# Mutational analysis of a nanobody designed against a PTS EIIA domain

The target is a PTS EIIA type-4 domain-containing protein from Sporomusaceae.

Target sequence: MIAVVIGSHGHFSQEILKSCEMVCGGRENVAAVTFDAGESADALVDKYRAVLKRLDLKDGVIFITDLFAGSPYNAACRLSLEMENAGIVAGLNMPMLLEILSSPALTLEDAKQVAQRVGKEGIRAFEPISTDDSDKEEL

Starting nanobody (both chains are numbered sequentially, with no antibody numbering scheme): QVQLQESGGGLVQPGGSLRLSCAASGSVGNIVNMGWYRQAPGKQREPVAISLNDGGTAYAEPVKGRFTISRDNAQNKVYLQMNSLKPEDTAVYYCWLIRLRSPPPSWGQGTQVTVSS

Predicted structure:
């Protein structure tokens, strides 16, 4: 089971994890980290290190962060150079996190690919019923 | 489309120094992270150093204290100062960068570094 570390500006990481737990139940080997106003980049790296000590890293770790090239993302990049099995995905949303948390058998490499795919596919606009007569009827 | 050109590689004795340079040209808008990877013969490409858009730097354990990354954002260049070189540092060194709105990294062609007596 890969470890999952969720990093965000403010408390978004904590709250989205709680929201996902309402839908799919609790998952082991997951931690949320906040980046609070007034904290340094080095302090954020130390917060990541602290949660990593409490996680099982034998199958690797995926960092899932809110904003590409933001401080939570950059701190994960710094740590990933010290680790053999670390992946980083930015652009956290609820479809992305739900898929990762409900699929504990994913490898690190598959989790990186699935997170990007499901995160994008989970962004949909409401579309009314199609009036295109080319709709197929197959049973 | 971004083009990366590495320079400064060569043959050096153990204990010697080299300075690698990488210049980015083309569509270089909004570069966020730049860095160096290396690949020794028969091995996988591995990270060496990263320079982040917030001014942070990080280094792989085998090079900490010996290598220093720096960047010139005005000229879109990244440098790697390599001191106290060892035979195990022998590799092709690749420059890379990531732009904010074009997430796949861009890679250079590589420059050979050989550390041998």
């Amino acid at each position: 089971m890969i470890a999952v570390v969720i990093g965000s500006h403010g408390h978004f990481s904590q709250e989205i994890l709680k929201s996902c737990e309402m839908v799919c139940g609790g998952r082991e080997n997951v931690a949320a980290v906040t980046f609070d106003a007034g904290e340094s980049a080095d302090a954020l790296v130390d917060k990541y290190r602290a949660v990593l000590k409490r996680l099982d890293l034998k199958d690797g770790v995926i960092f899932i962060t809110d904003l590409f090239a933001g401080s939570p993302y950059n701190a994960a990049c710094r740590l990933s150079l010290e680790m053999e099995n670390a992946g980083i995905v930015a652009g956290l949303n609820m479809p992305m996190l739900l898929e990762i948390l409900s699929s504990p058998a994913l490898t690190l490499e598959d989790a990186k690919q699935v997170a990007q795919r499901v995160g994008k596919e989970g962004i949909r606009a409401f579309e009314p019923i199609s009036t295109d007569d080319s709709d197929k009827e197959e049973l | 489309q971004v083009q990366l050109q590495e320079s400064g590689g060569g043959l050096v004795q153990p204990g010697g120094s080299l300075r690698l340079s990488c210049a980015a040209s083309g569509s270089v808008g909004n570069i966020v992270n730049m860095g160096w990877y290396r690949q020794a013969p028969g091995k996988q490409r591995e990270p060496v150093a990263i320079s982040l858009n917030d001014g942070g730097t990080a280094y792989a354990e085998p090079v900490k204290g010996r290598f220093t990354i720096s960047r010139d954002n005005a000229q879109n260049k990244v440098y790697l100062q390599m001191n106290s070189l060892k035979p195990e540092d022998t590799a092709v060194y690749y420059c890379w960068l990531i732009r904010l709105r074009s997430p796949p990294p861009s890679w250079g062609q590589g420059t050979q570094v050989t550390v041998s007596s």

Every structure and every change in binding described here comes from computation, and none has been measured.

## The loops facing Phe68, Asn74 and Cys77

The first mutant is Val32Trp, in the binder's CDR1, where valine rests against the target's Phe68 and Ala69. According to the model, it likely diminishes binding, and the starting design remains the baseline. The mutant cannot be placed on the target with confidence, perhaps because an indole ring is too large for the space that valine fills.

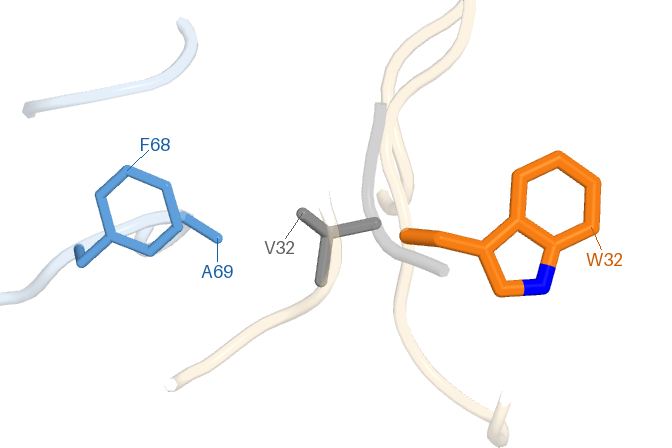
Val32Trp beside the target's Phe68 and Ala69, with the old side chain gray, the new one orange and target residues blue. Dashes in these pictures mark polar contacts in a single prediction; the text follows the consensus of the predictions, so the two can differ.

Tyr59Phe/Ile98Gln alters a CDR2 tyrosine that grazes the target's Leu81 and a CDR3 isoleucine that lies against its Phe68. The predicted effect is to improve binding, and both mutations enter the baseline. Phe59 still only grazes Leu81, and Gln98 still lies against Phe68. These contacts do not explain the gain, and neither mutation can be credited separately.

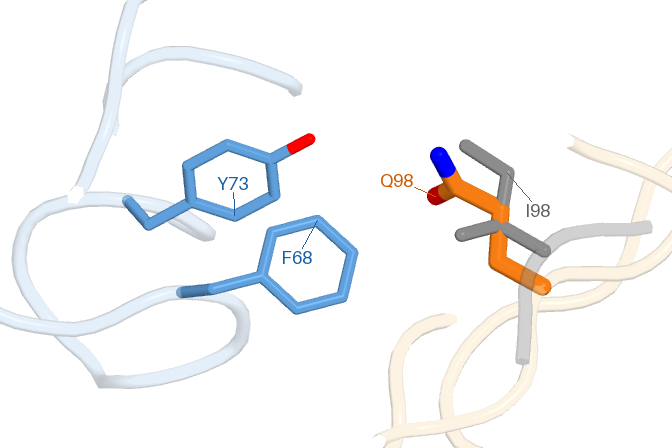
Ile98Gln with the target's Phe68 and Tyr73.

Asp54Ser shortens a CDR2 residue that makes only slight contact with the target's Ala41 and Asn74. The modelled grip loosens sharply, so aspartate stays. No reliable pose emerges, which suggests that the carboxylate matters more than its sparse contacts imply.

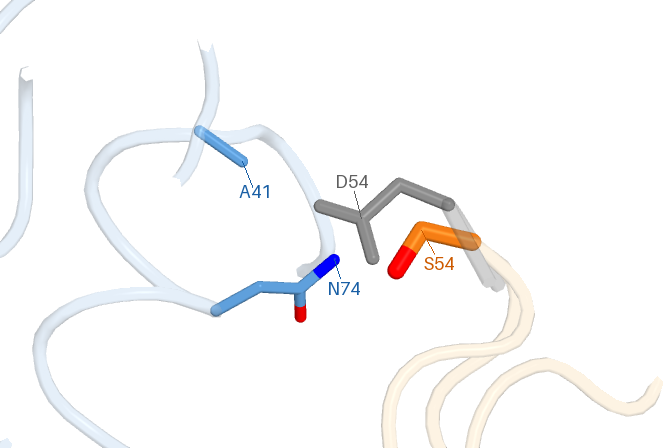
Asp54Ser with the target's Ala41 and Asn74.

Asn33Leu/Leu100Glu replaces a CDR1 asparagine that brushes the target's Tyr73 and Asn74, and a CDR3 leucine that brushes its Phe68. Set against the baseline, the pair is predicted to bind worse and is dropped. Leu33 and the binder's Ile50 both come to rest on the target's Cys77, while the binder's Asn53 loses its hydrogen bond to the backbone of Ala69. Glu100 remains at the edge of Phe68. A charge beside this hydrophobic ring may be costly, though the two mutations are confounded.

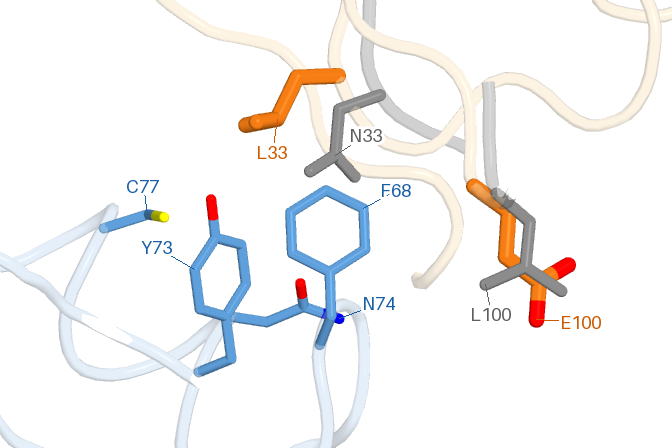
Asn33Leu/Leu100Glu with the target's Phe68, Tyr73, Asn74 and Cys77.

Asn33Gln lengthens the same asparagine, next to Tyr73 and Asn74, by one methylene. This mutant is expected to bind better and becomes the baseline. Gln33 just reaches Cys77. Once again Ile50 gains contact with Cys77 and Asn53 loses its backbone hydrogen bond, so those shifts cannot account for the opposite outcomes of the two mutants. A longer side chain that stays polar may suit the site, or the earlier loss may have come from Glu100.

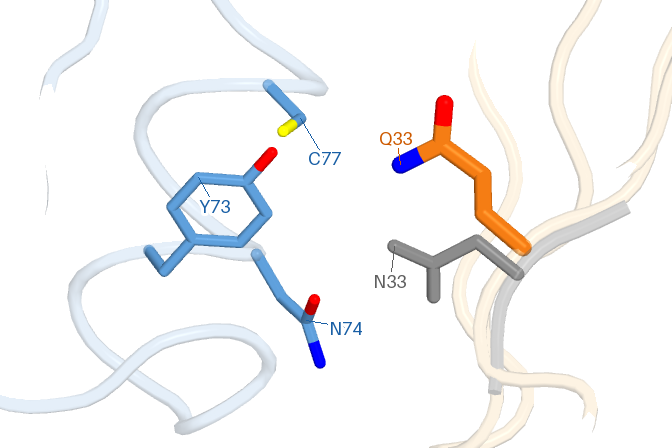
Asn33Gln with the target's Tyr73, Asn74 and Cys77.

## CDR2 along the Asn74–Arg78 helix

Leu52Tyr/Thr57Tyr places two aromatic rings in CDR2. The original leucine lies on the target's Asn74 and Arg78, and the threonine is in marginal contact with Arg78. The model indicates that the pair likely enhances binding, and both are carried forward.

Tyr52 spans Asn74, Cys77 and Arg78, and residue 57 forms a backbone hydrogen bond with Arg78. Nearby in the binder, Asn53 recovers its bond to the Ala69 backbone and Asp54 gains hydrogen bonds to the target's Ser71 and Asn74, while Ile50 leaves Cys77 and Leu81. The loop appears to seat itself in a way that better satisfies its polar groups, although this mutant alone cannot show which tyrosine is responsible.

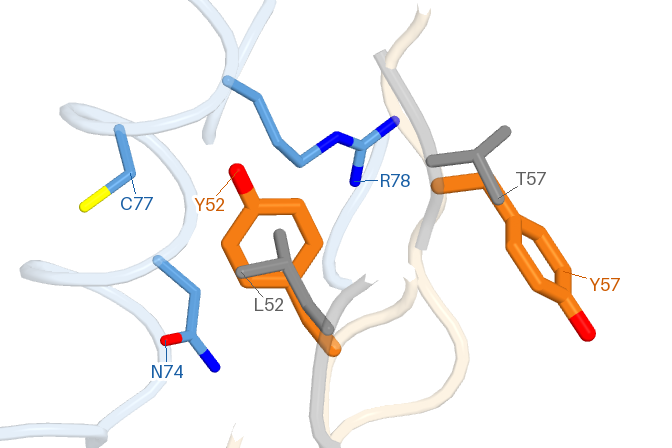
Leu52Tyr/Thr57Tyr with the target's Asn74, Cys77 and Arg78.

Asn53Ser removes the binder amide that hydrogen-bonds to the target's Ala69 backbone and to Asn74. What it does to predicted binding is reduce it severely, and the baseline is unchanged. The model finds no dependable pose. An amide can donate and accept hydrogen bonds through separate atoms, and serine's shorter hydroxyl side chain probably cannot bridge the same partners.

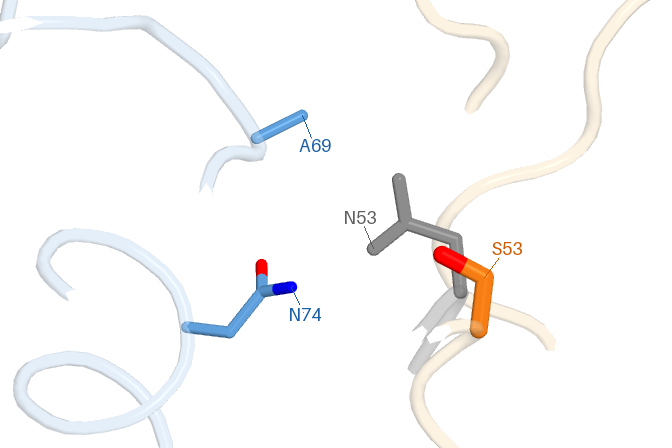
Asn53Ser with the target's Ala69 and Asn74.

Ala58Trp/Leu100Phe enlarges a CDR2 alanine that sits on the target's Arg78 and Leu81, along with the CDR3 leucine at the fringe of Phe68 and Ala69. The computed grip loosens, and neither mutation is kept. Trp58 retains alanine's contacts and adds a hydrogen bond to the target's Glu82, and Phe100 settles against Phe68. However, the binder's Pro47 comes away from Leu81, and Asp54 no longer packs against Asn74. The extra bulk may make local contacts at the expense of the overall fit, though either ring could be the cause.

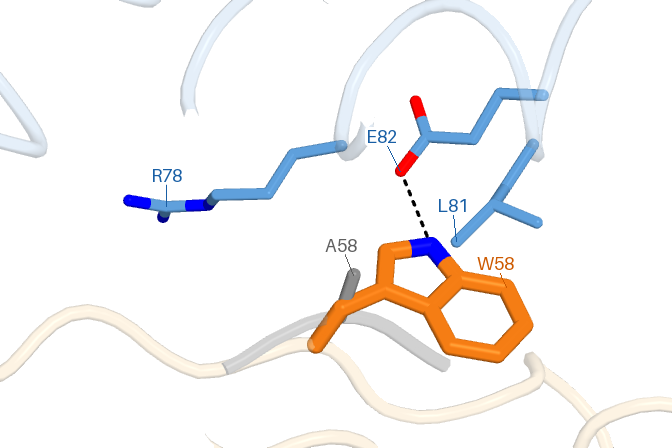
Ala58Trp with the target's Arg78, Leu81 and Glu82.

Asp54Tyr replaces the binder aspartate that now hydrogen-bonds to Ser71 and Asn74 and also packs against the latter. Relative to the baseline, its predicted binding is far worse, and it is discarded. Its position on the target is unresolved. A large neutral ring presumably cannot reproduce the short-range bonds of a carboxylate.

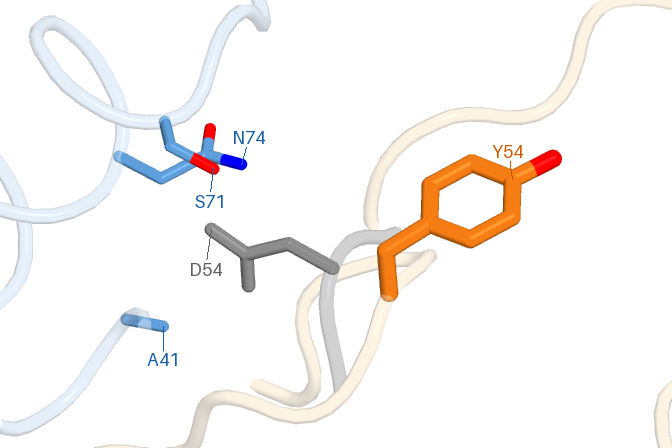
Asp54Tyr laid onto the baseline's pose, with the target's Ala41, Ser71 and Asn74.

Asn53Glu/Gly56Met changes the binder asparagine that links Ala69 and Asn74, together with a CDR2 glycine that skims Arg78. The mutant is predicted to bind much worse and is not retained. No credible complex is obtained. Glutamate is longer than asparagine and cannot donate a hydrogen bond when ionized, so loss of the amide is a plausible cause, as with serine. Met56 may also contribute.

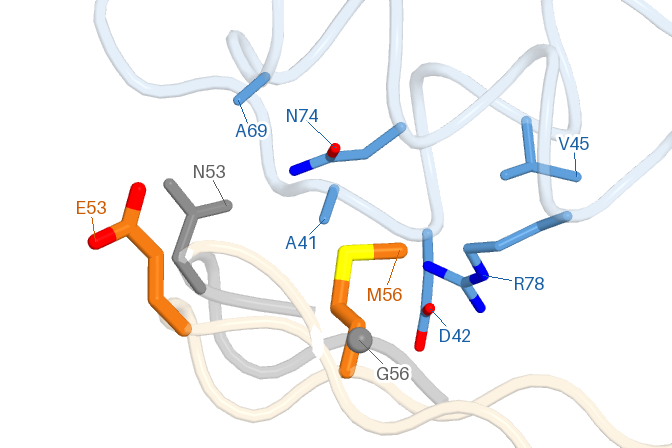
Asn53Glu/Gly56Met laid onto the baseline's pose, with target residues including Ala69, Asn74 and Arg78.

Asp54Ile puts a branched hydrocarbon in place of the carboxylate bonded to Ser71 and Asn74. By the model's account, it likely diminishes binding greatly, and Asp54 is kept. The pose is again uncertain. Isoleucine is nearer to aspartate in size than tyrosine is, but its side chain offers nothing to the two polar partners.

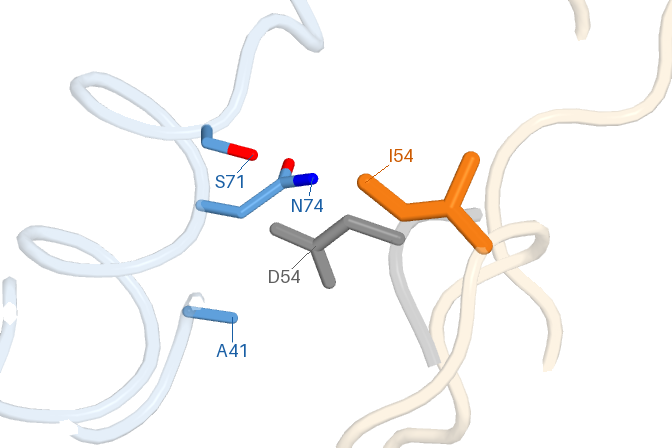
Asp54Ile laid onto the baseline's pose, with the target's Ala41, Ser71 and Asn74.

## CDR2 between Leu81 and Ser71

Ala58Gly removes the binder methyl group that rests on the target's Arg78 and Leu81. Its computed effect is to improve binding, and Gly58 joins the baseline. The glycine makes only faint contact with either residue, and the binder's Lys64 comes close to the similarly charged Arg49 of the target. Neither change explains a gain. Glycine may let the backbone lie more comfortably against the helix, which would be consistent with the poorer prediction for the mutant containing Trp58.

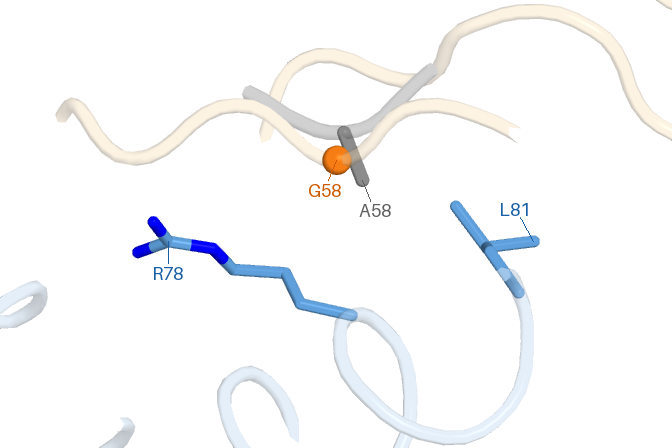
Ala58Gly with the target's Arg78 and Leu81.

Tyr52Leu restores the binder's original residue where tyrosine covers Asn74, Cys77 and Arg78. The predicted grip loosens dramatically, so tyrosine stays. Leu52 touches Asn74 and Arg78 but misses Cys77, and Ile50 returns to Cys77 and Leu81 without making up the loss. Because Tyr57 is still present, this reversion isolates the value of Tyr52 in the current baseline. Its broad ring probably covers the helix as a smaller aliphatic side chain cannot.

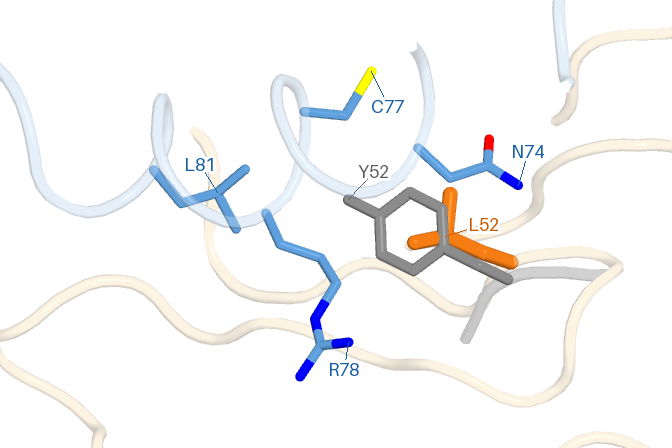
Tyr52Leu with the target's Asn74, Cys77, Arg78 and Leu81.

Tyr52Ile/Phe59Pro exchanges that same tyrosine and the CDR2 phenylalanine lying at the margin of the target's Leu81 and Glu82. Compared with the baseline, it is computed to be far worse and is set aside. No trustworthy pose is found. Isoleucine probably shares leucine's limited reach, and proline may distort the backbone at position 59, but their effects cannot be separated.

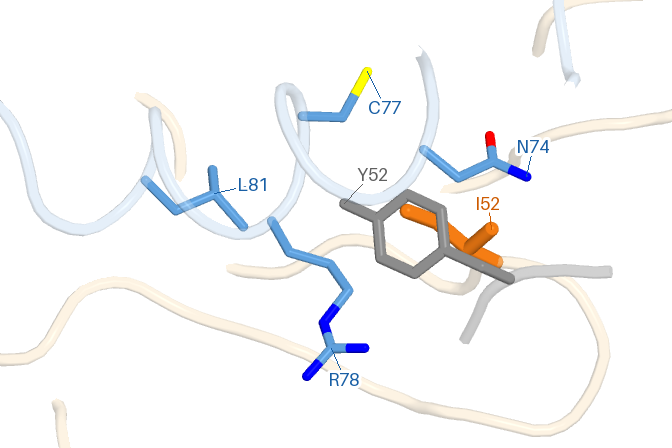
Tyr52Ile with the target's Asn74, Cys77, Arg78 and Leu81.

Asp54Leu/Gly58Asn alters the binder aspartate bonded to Ser71 and Asn74 and the glycine lightly touching Arg78 and Leu81. The mutant is expected to bind much worse, leaving the baseline as it is. The model cannot settle on a placement. Given the other replacements of Asp54, leucine could account for the whole loss, so little can be concluded about Asn58.

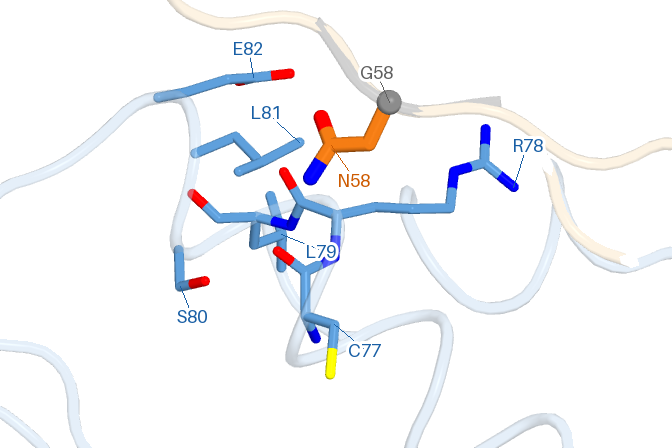
Gly58Asn laid onto the baseline's pose, with target residues including Arg78, Leu81 and Glu82.

Gly56Ser/Tyr57Ile changes two binder residues beside the target's Arg78, the glycine that skims it and the tyrosine that makes a backbone hydrogen bond with it. The model suggests that the pair likely has little effect on binding, and it is not adopted. Ser56 makes fuller contact with Arg78, and Ile57 preserves the hydrogen bond. A bond made through the backbone need not depend on the side chain, which may explain the tolerance, although the two mutations could also offset each other.

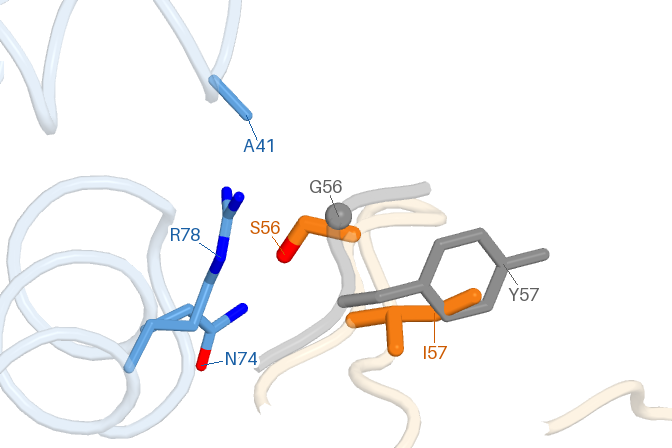
Gly56Ser/Tyr57Ile with the target's Ala41, Asn74 and Arg78.

Asp54Asn converts the carboxylate bonded to Ser71 and Asn74 into an amide of almost the same shape. Its predicted effect is to reduce binding steeply, and aspartate is retained. Even this conservative mutant has no reliable pose. Together with the serine, tyrosine, isoleucine and leucine mutants, it suggests that the site needs the negative charge, or a pair of hydrogen-bond acceptors, and that matching size is not enough.

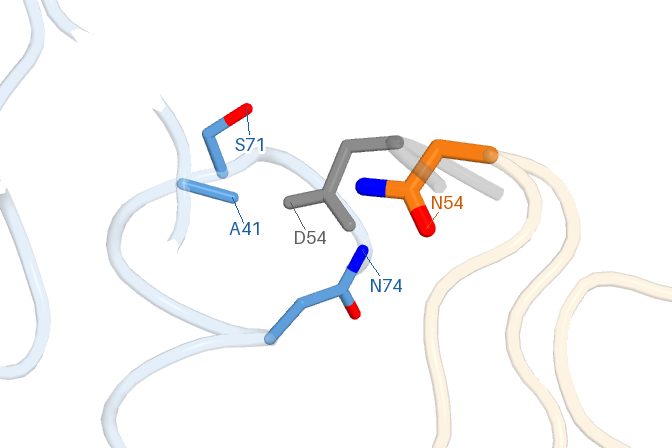
Asp54Asn with the target's Ala41, Ser71 and Asn74.

## The assembled interface

The best design is the baseline established by Ala58Gly, and it carries Asn33Gln/Leu52Tyr/Thr57Tyr/Ala58Gly/Tyr59Phe/Ile98Gln. It is predicted to bind far better than the starting nanobody, and its interface is modelled with confidence.

Final sequence: QVQLQESGGGLVQPGGSLRLSCAASGSVGNIVQMGWYRQAPGKQREPVAISYNDGGYGFAEPVKGRFTISRDNAQNKVYLQMNSLKPEDTAVYYCWLQRLRSPPPSWGQGTQVTVSS

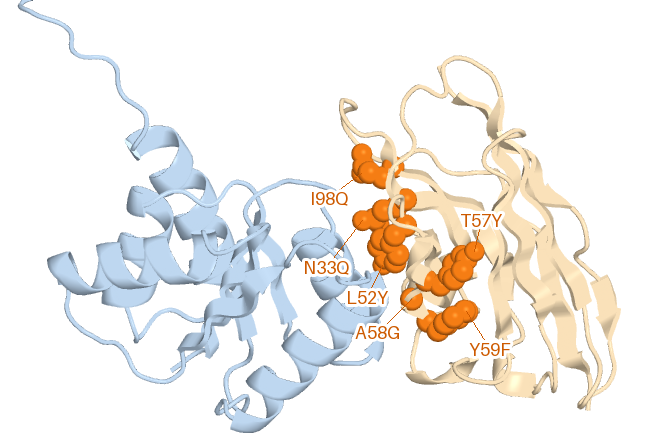
The final complex, with the target pale blue, the binder pale orange and side chains that differ from the start shown as orange spheres.

The predictions favor a binder that sets three consecutive CDR2 residues against the target's Ala69, Ser71, Asn74, Cys77 and Arg78. Position 52 calls for the broad ring of tyrosine across the helix. Position 53 calls for asparagine, bridging the Ala69 backbone and Asn74, and position 54 for aspartate, bonded to Ser71 and Asn74. Once these three are in place, every mutant that alters one of them is predicted to bind far worse.

Around this core, the model prefers glycine to alanine at binder position 58 and glutamine to asparagine at 33. Position 57 provides a backbone hydrogen bond to Arg78 and appears less particular about its side chain. At one edge, the binder's Val32 meets Ala69, while Gln98 and Leu100 lie against Phe68. At the other, Pro47 rests on Leu81 and Lys64 forms a salt bridge with Glu82. Like charges remain close there, binder Glu61 near target Glu82 and binder Lys64 near target Arg49, but no mutant tests whether relieving them helps.

The predictions argue against tryptophan at 32, a smaller aliphatic residue at 52, and loss of the amide at 53 or the carboxylate at 54. More tentatively, since the evidence comes from double mutants, they discourage bulk at 58 and glutamate or phenylalanine at 100. Overall, they favor preserving the fit of CDR2 and its hydrogen bonds over adding contacts with larger side chains around it.